Engineer: The target is a bacterial acylphosphatase, a small enzyme that hydrolyses acyl phosphates. The site is a mostly helical surface with adjoining loops, and the binder is a nanobody.

Target sequence: MAIAKRLIISGRVQGVGFRYFAQSTALAYKLKGWVRNLSDGTVELHVEGEESNYESFKQALRDGNRFVGVEHIHETESSEEGHRKFDIRY

Starting nanobody: EVQLVESGGGLVQPGGSLRLSCAASGRTIVHYILAWYRQAPGKGRELVAGISPLNDTKYADSVKGRFTISRDNAKNTLYLQMNSLRPEDTAVYYCAAVLVGEIGGLSYEESAMEYWGQGTLVTVSS

Co-folded model of the target and the binder:
């Protein structure tokens, strides 16, 4: 089942390679969309793809890595935008 | 932290089979890229097989059709089934892991691997 979600993520997520981590993780879970930093220190994502892959992706982000520390994920429903890759936006 | 422990190595005749296991502890492997590498005496360490969290696999050309990598997330264990073994397969076999999303992980770069087992010796000899 395909989904489209918008995420706002807070924590240790800017200046720590999070956008690349998110992009590479999305690639591994075959998800499309984009990720960008917001001026308030949070990170915004749009994610489209298969629902079970999305749930795995979300959990992988929540687990983080040595540098990335996710404290909260705010998730809302979104509409498919038809992305063909997962881009970092600036 | 993830700790990896290999088992199942040993002495086997050409044409034989072995199954290697790599038990992981400390964290679930569910979001990890996992791989087997091997190092023959006097040689560098080379990728044997890799497996992604979605079970996409990659094999070295020299082992395709003979070796099968698999993972069991519930048992937190990585496996390598080795069939039709040849003397050239003699090596110390290492399991390795890196978190999905890390640079070089999806291409199975040796330098990208975060965790390594201590290795298990496989000897294929008459």
């Amino acid at each position: 089942m395909a989904i489209a979600k918008r995420l706002i993520i807070s924590g240790r997520v800017q200046g720590v390679g999070f956008r690349y981590f998110a992009q590479s993780t999305a690639l591994a879970y075959k998800l499309k969309g984009w990720v960008r930093n917001l001026s308030d220190g949070t990170v915004e994502l749009h994610v489209e793809g298969e629902e079970s892959n999305y749930e795995s992706f979300k959990q992988a982000l929540r687990d983080g890595n040595r540098f990335v520390g996710v404290e909260h994920i705010h998730e809302t429903e979104s509409s498919e935008e038809g992305h063909r890759k997962f881009d970092i936006r600036y | 932290e993830v700790q990896l422990v290999e088992s199942g190595g040993g002495l086997v005749q050409p044409g034989g089979s072995l199954r290697l296991s790599c038990a992981a502890s400390g964290r679930t492997i569910v979001h990890y890229i996992l791989a087997w590498y091997r190092q023959a005496p006097g040689k560098g360490r080379e990728l044997v097989a890799g497996i992604s969290p979605l079970n996409d696999t990659k094999y070295a050309d020299s082992v395709k059709g003979r070796f099968t990598i698999s993972r069991d997330n519930a048992k937190n264990t990585l496996y390598l089934q080795m069939n039709s073994l040849r003397p050239e397969d003699t090596a110390v076999y290492y399991c390795a892991a890196v978190l999905v999303g890390e640079i070089g992980g999806l291409s199975y770069e040796e330098s990208a691997m975060e965790y390594w087992g201590q290795g298990t010796l496989v000897t294929v000899s008459s």

Analyst: All structures and binding effects here are computed, and only experiments could confirm them. Numbering runs sequentially along each chain, without an antibody scheme. Each round is compared with the best design so far, the reference, and its mutations are kept only if they improve on it.

Engineer: The first round is L106V in CDR3, where the leucine rests against target L27 and A28. What happens?

Analyst: It is far inferior by the score, and no reliable pose is predicted. Valine is shorter and branches nearer the backbone, so it may fail to reach this hydrophobic patch.

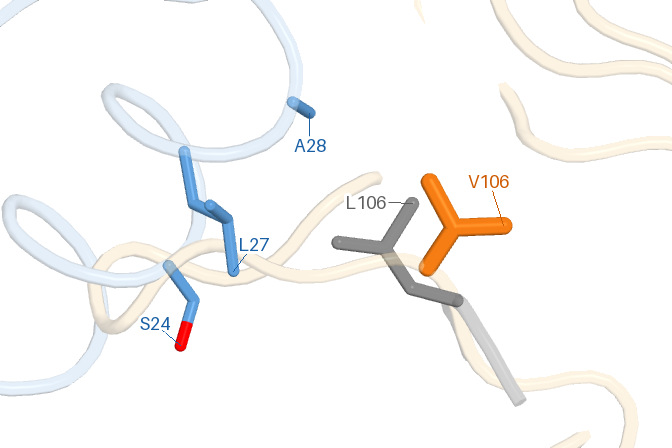
L106V overlaid on the reference pose near target S24, L27 and A28, with the old side chain gray, the new one orange and target residues blue. In every panel, a dashed line is a polar contact in that particular model; a bond that most other predictions lack is treated as absent in the text.

Engineer: What about D56E/V100T/G101A? Binder D56 in CDR2 forms a salt bridge with target K30. In CDR3, V100 grazes target F21, T25, A28, Y29 and A60, while G101 grazes target Y20, F21, S24 and T25.

Analyst: By the score this is far inferior, with no dependable placement. A longer acid, a new hydroxyl or an added methyl could each disturb the fit, but their effects cannot be separated.

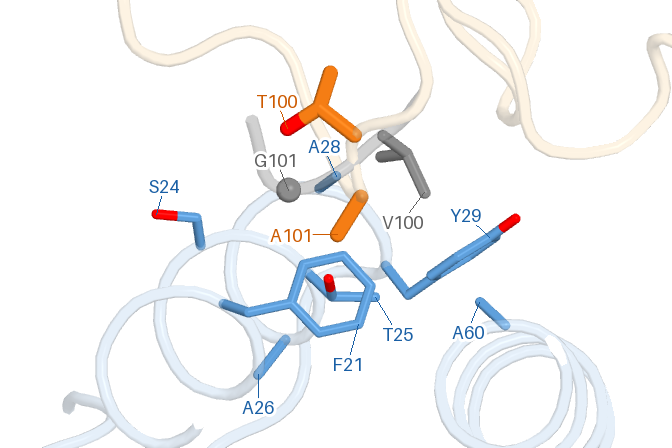
V100T/G101A overlaid on the reference pose near target F21, T25, Y29 and A60.

Engineer: L106Y puts an aromatic ring where the leucine meets target L27 and A28. How does it fare?

Analyst: Tyrosine is far inferior by the score, and the complex becomes uncertain. Its rigid ring may fit poorly in a space that suits leucine.

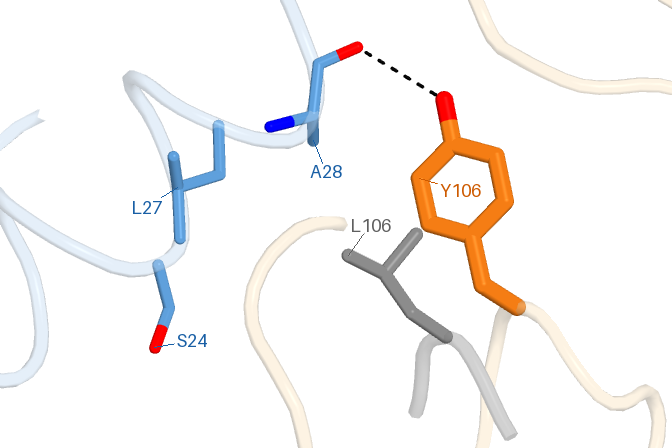
L106Y beside target S24, L27 and A28.

Engineer: And G101V, at the glycine that skims target Y20, F21, S24 and T25?

Analyst: That comes out far inferior by the score, without a convincing pose. The loop probably passes too close to the helix to admit a branched side chain.

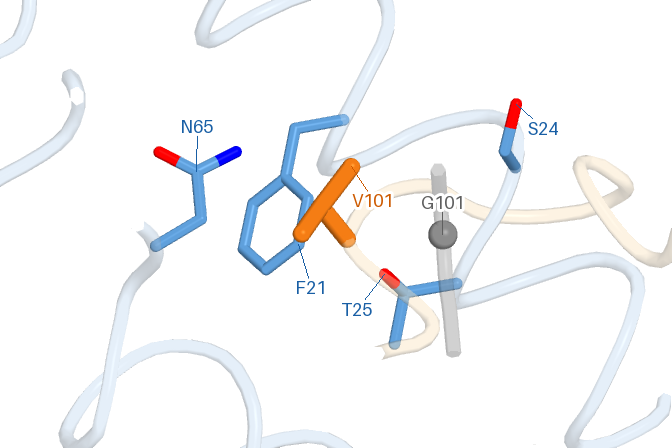
G101V overlaid on the reference pose near target F21, S24, T25 and N65.

Engineer: V100D places an acid where the valine lightly meets target F21, T25, A28, Y29 and A60. What follows?

Analyst: The variant is far inferior by the score and cannot be placed reliably. Burying a carboxylate among largely nonpolar neighbours would likely strip away its water without supplying a countercharge.

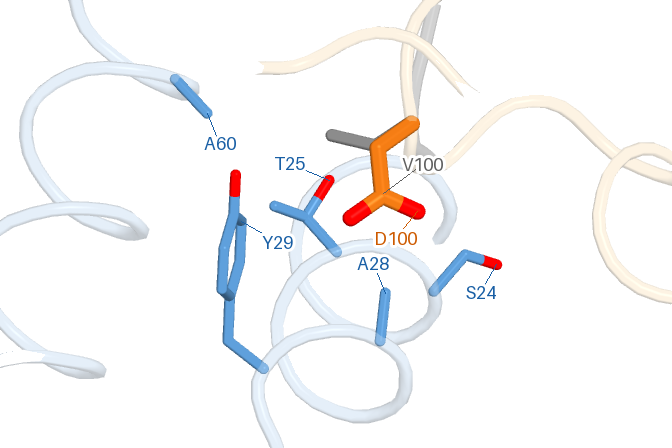
V100D overlaid on the reference pose near target T25, A28, Y29 and A60.

Engineer: G101S gives the glycine beside target Y20, F21, S24 and T25 a small polar side chain. How does that compare?

Analyst: Serine is far inferior by the score, and the pose is unresolved. Even this side chain may crowd the helix, or the loop may need backbone angles that favor glycine.

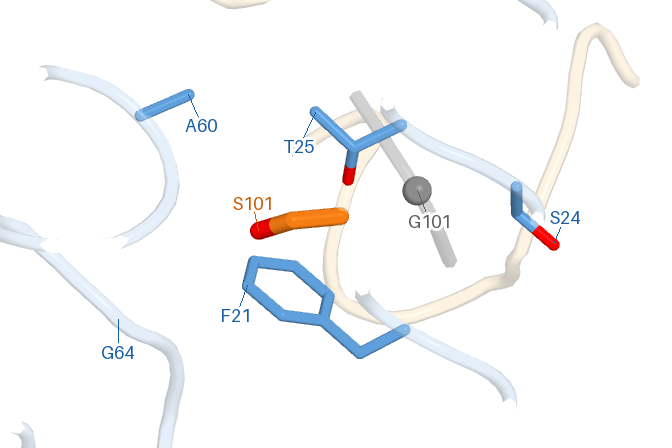
G101S overlaid on the reference pose near target F21, S24 and T25.

Engineer: Next is V30K/L54I/I103M. Binder V30 in CDR1 brushes target Y29, binder L54 in CDR2 lies against target Y29, K30 and N53, and binder I103 in CDR3 has no consistent contact.

Analyst: The combination is superior by the score and becomes the reference. Binder K30 brushes target Y29, Q59 and D63, binder I54 rests on target Y29 and K30, and binder M103 has no steady partner. Elsewhere, binder V100 gains packing against target Y29, while binder L106 loses its packing against target A28. The loops may settle better around that tyrosine, though no single mutation can take the credit.

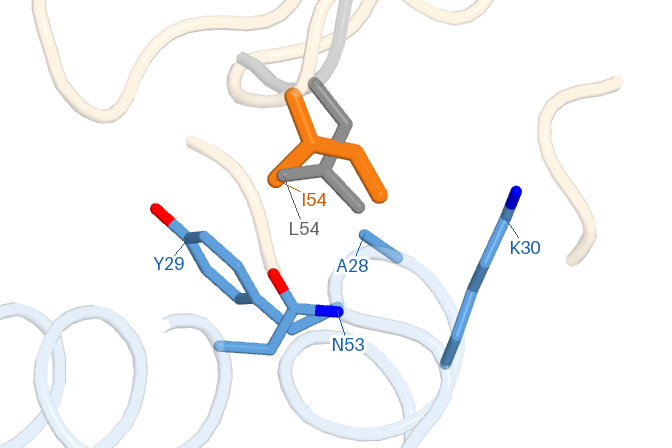
L54I beside target A28, Y29, K30 and N53.

Engineer: How about P53V/V100I/E102F? Binder P53 in CDR2 sits against target Y29, binder V100 against target T25 and Y29, and binder E102 in CDR3 hydrogen-bonds to target N65.

Analyst: These together are far inferior by the score, leaving no trustworthy pose. Phenylalanine cannot make the glutamate's side-chain hydrogen bond, but losing proline's rigidity or enlarging the valine could also matter.

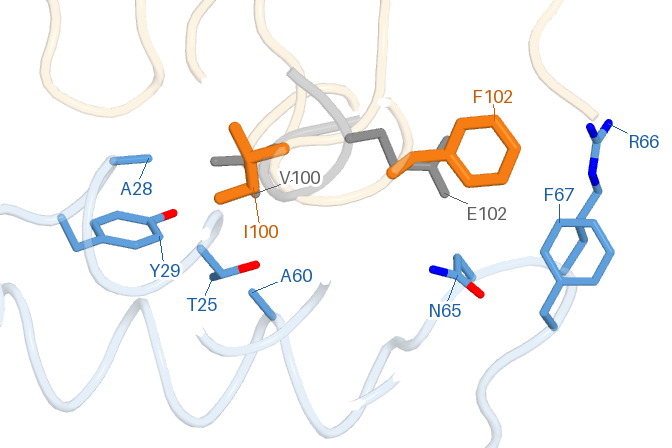
V100I/E102F near target T25, Y29, N65 and R66.

Engineer: What does G101L do to the glycine's light contact with target Y20, F21, S24 and T25?

Analyst: Leucine proves far inferior by the score, and no clear arrangement emerges. Its bulk probably pushes CDR3 away from the helix.

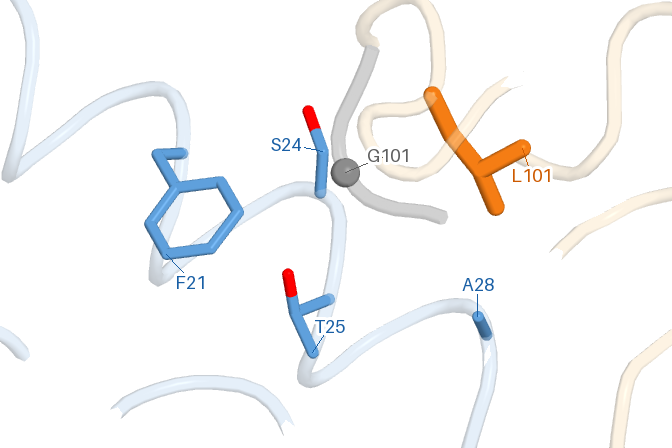
G101L beside target F21, S24, T25 and A28.

Engineer: Consider K30M/P53L/G105L. Binder K30 grazes target Y29, Q59 and D63, binder P53 leans on target Y29, and binder G105 in CDR3 has no regular partner.

Analyst: The result is far inferior by the score, with the placement uncertain. Replacing both a proline and a glycine may reshape CDR2 and CDR3, although the cause is not isolated.

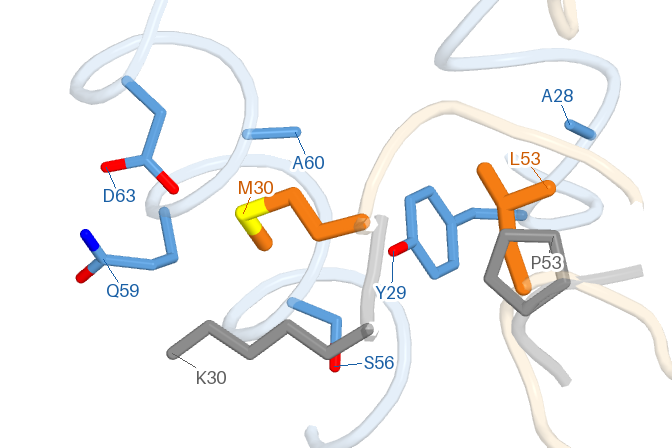
K30M/P53L near target Y29, Q59 and D63.

Engineer: And H31L/I54V/G105Q? Binder H31 in CDR1 hydrogen-bonds to target Y29 and D63 and lies against target Q59 and A60. Binder I54 meets target Y29 and K30, while binder G105 lacks a steady contact.

Analyst: By the score, the set is far inferior, and it has no credible pose. Leucine cannot supply histidine's hydrogen bonds, a plausible cause, but the other two mutations may contribute.

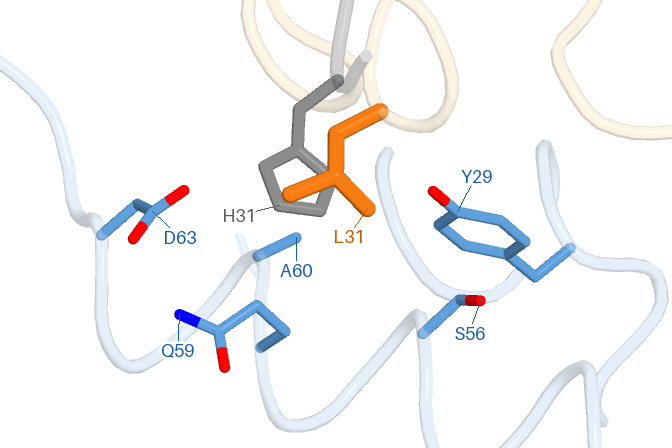
H31L beside target Y29, Q59, A60 and D63.

Engineer: G104F adds a ring to a CDR3 glycine that skims target Y20 and S24. What is the outcome?

Analyst: Phenylalanine is superior by the score and is carried forward. It lies against target Q23, S24 and L27, probably covering helix surface that glycine leaves open. The target leucine is a natural partner for a nonpolar ring.

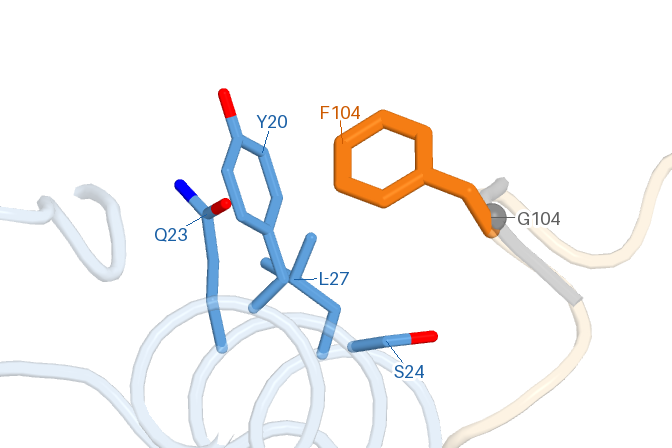
G104F beside target Y20, Q23, S24 and L27.

Engineer: E114R reverses a charge at a CDR3 position with no lasting target contact. How does it compare?

Analyst: It is about level by the score, so the reference stands. The arginine comes near target R66, a like charge, but any repulsion seems small, perhaps because water screens it.

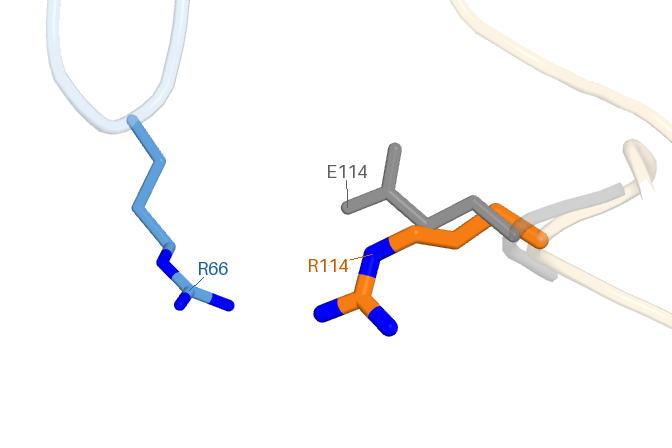
E114R near target R66.

Engineer: What about L99Y, where the CDR3 leucine rests against target F21 and N65?

Analyst: This one is superior by the score and joins the reference. Tyrosine keeps the packing against target F21 and hydrogen-bonds to target D63 and the backbone of target A60. A ring tipped with a hydroxyl appears to suit this boundary between nonpolar and polar surface.

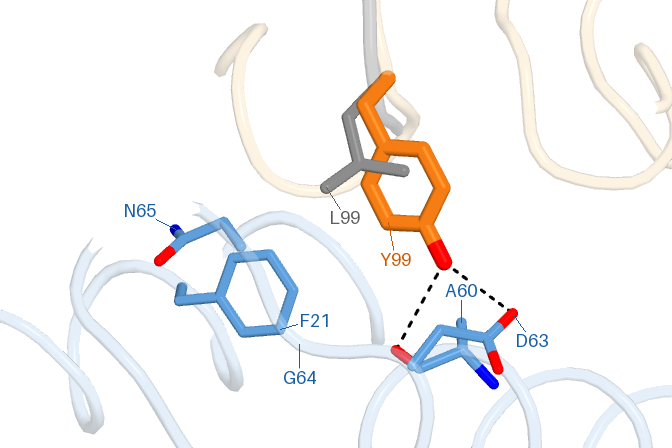
L99Y beside target F21, A60, D63 and N65.

Engineer: Now L106N. In this reference, the leucine makes only glancing contact with target A28.

Analyst: Asparagine is inferior by the score. It finds no steady partner, and binder I54 loses the packing it has against target N53 in the reference. Leucine's size and nonpolar shape may help position the loops even when its direct contact is slight.

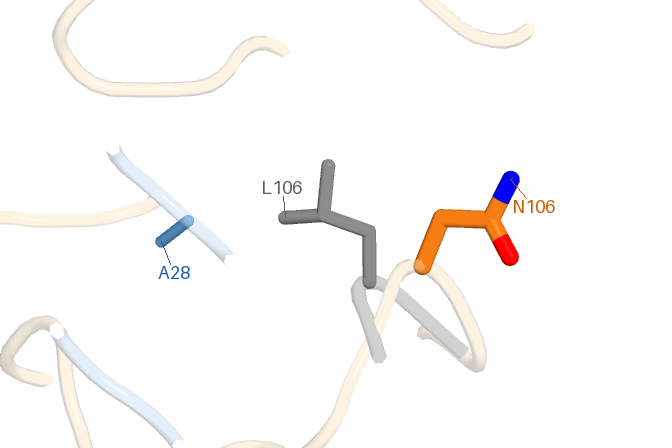
L106N near target A28.

Engineer: How does P53N/V100M/M103T compare? Binder P53 contacts target Y29, binder V100 presses on target T25 and Y29, and binder M103 just reaches target S24.

Analyst: It is far inferior by the score, with no well-defined complex. Methionine may be too long for the valine's space and asparagine may loosen CDR2, but neither is tested alone.

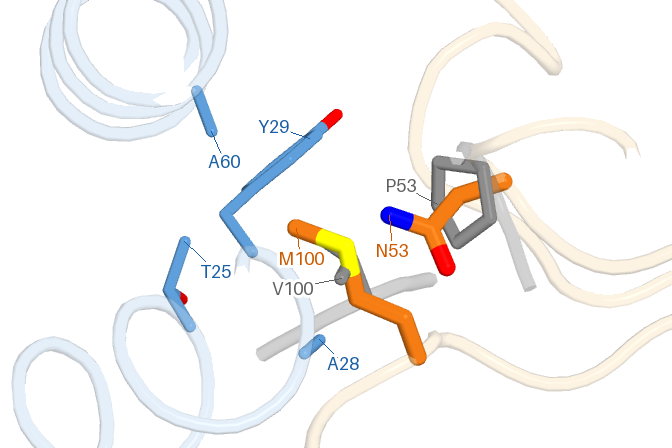
P53N/V100M near target T25, A28, Y29 and A60.

Engineer: Take I54L/V100L/E102Y. Binder I54 lies against target Y29, K30 and N53, binder V100 against target T25 and Y29, and binder E102 hydrogen-bonds to target N65.

Analyst: That trio is far inferior by the score, and its placement is unreliable. The starting nanobody accommodates leucine at position 54, so suspicion falls more on crowding at 100 or the lost glutamate at 102.

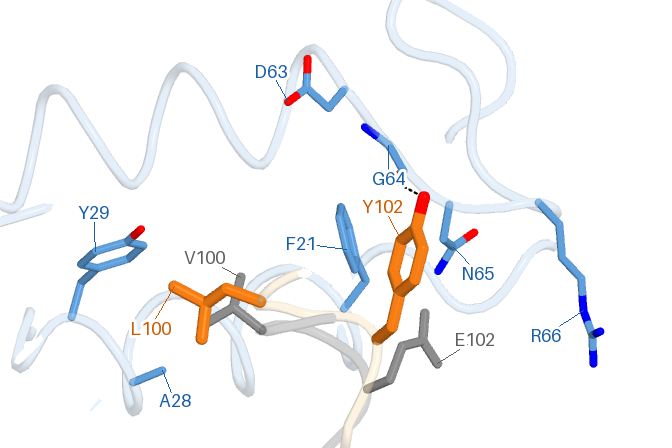
V100L/E102Y near target F21, Y29, N65 and R66.

Engineer: What comes of G101T? In this reference the glycine lightly brushes target F21, S24 and T25.

Analyst: By the score, threonine is far inferior, and the nanobody has no settled position. It fares like valine, serine and leucine, so polarity is unlikely to be the issue. The position probably needs glycine's small size, its backbone freedom, or both.

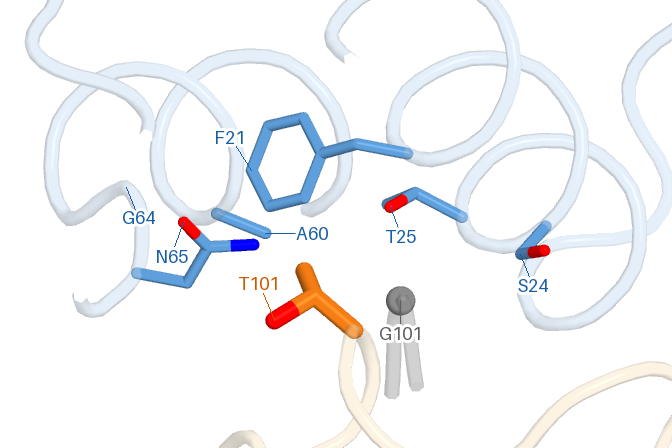
G101T beside target F21, S24, T25, A60, G64 and N65.

Engineer: And V100P, at the valine resting on target T25 and Y29?

Analyst: Proline is far inferior by the score, although it still meets both residues. Binder H31 loses packing against target S56, and binder F104 against target Q23. The local contacts do not explain so large a drop; proline's constrained backbone may shift the wider interface.

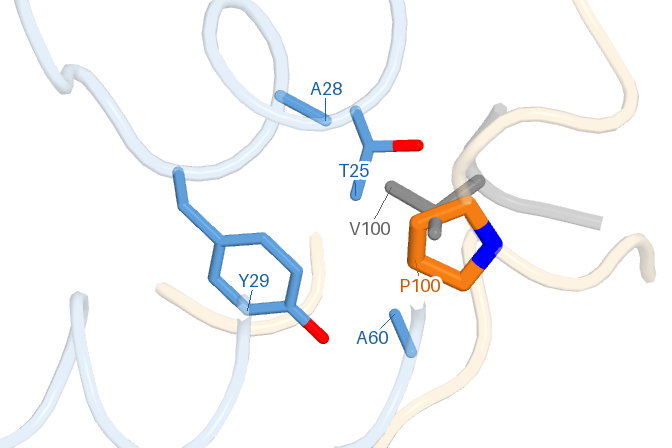
V100P beside target T25, A28, Y29 and A60.

Engineer: Which design is best overall?

Analyst: It carries V30K/L54I/L99Y/I103M/G104F and is far superior to the starting nanobody by the score. Confidence in its predicted interface is moderate.

Final nanobody: EVQLVESGGGLVQPGGSLRLSCAASGRTIKHYILAWYRQAPGKGRELVAGISPINDTKYADSVKGRFTISRDNAKNTLYLQMNSLRPEDTAVYYCAAVYVGEMFGLSYEESAMEYWGQGTLVTVSS

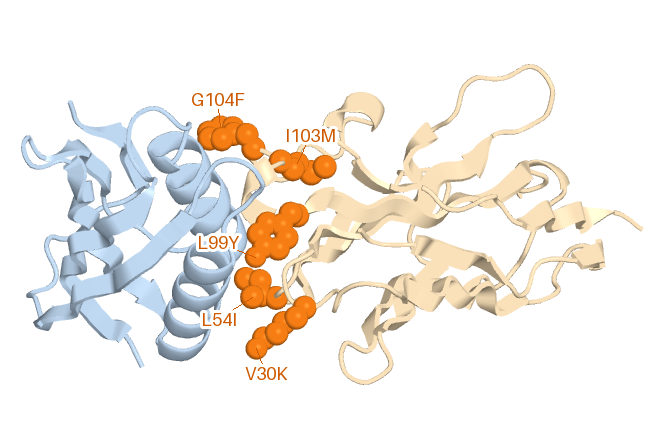
The whole final complex, with the target pale blue, the binder pale orange and the side chains that differ from the start shown as orange spheres.

Engineer: What does this target want from a binder?

Analyst: The predictions favor surrounding target Y29 with all three loops. Binder H31 hydrogen-bonds to it, while binder P53, I54 and V100 supply nonpolar packing. Beside that cluster, binder D56 offers an acid to target K30, and farther along binder E102 hydrogen-bonds to target N65. The case for binder H31, P53, I54, D56 and E102 rests on contacts and combined mutations, since none is changed alone.

Aromatic side chains are favored at two CDR3 positions, each supported by a single mutation. Tyrosine at 99 lies against target F21 and hydrogen-bonds to target D63 and the backbone of target A60. Phenylalanine at 104 covers target Y20, Q23, S24 and L27 in the final design.

Between those rings, the predictions favor valine at 100 and glycine at 101. They argue against any of the tested side chains at 101 and against an acid or proline at 100; threonine and larger nonpolar residues at 100 also fare poorly, though only in combinations. At 106 they favor keeping leucine and avoiding shorter, aromatic or polar replacements.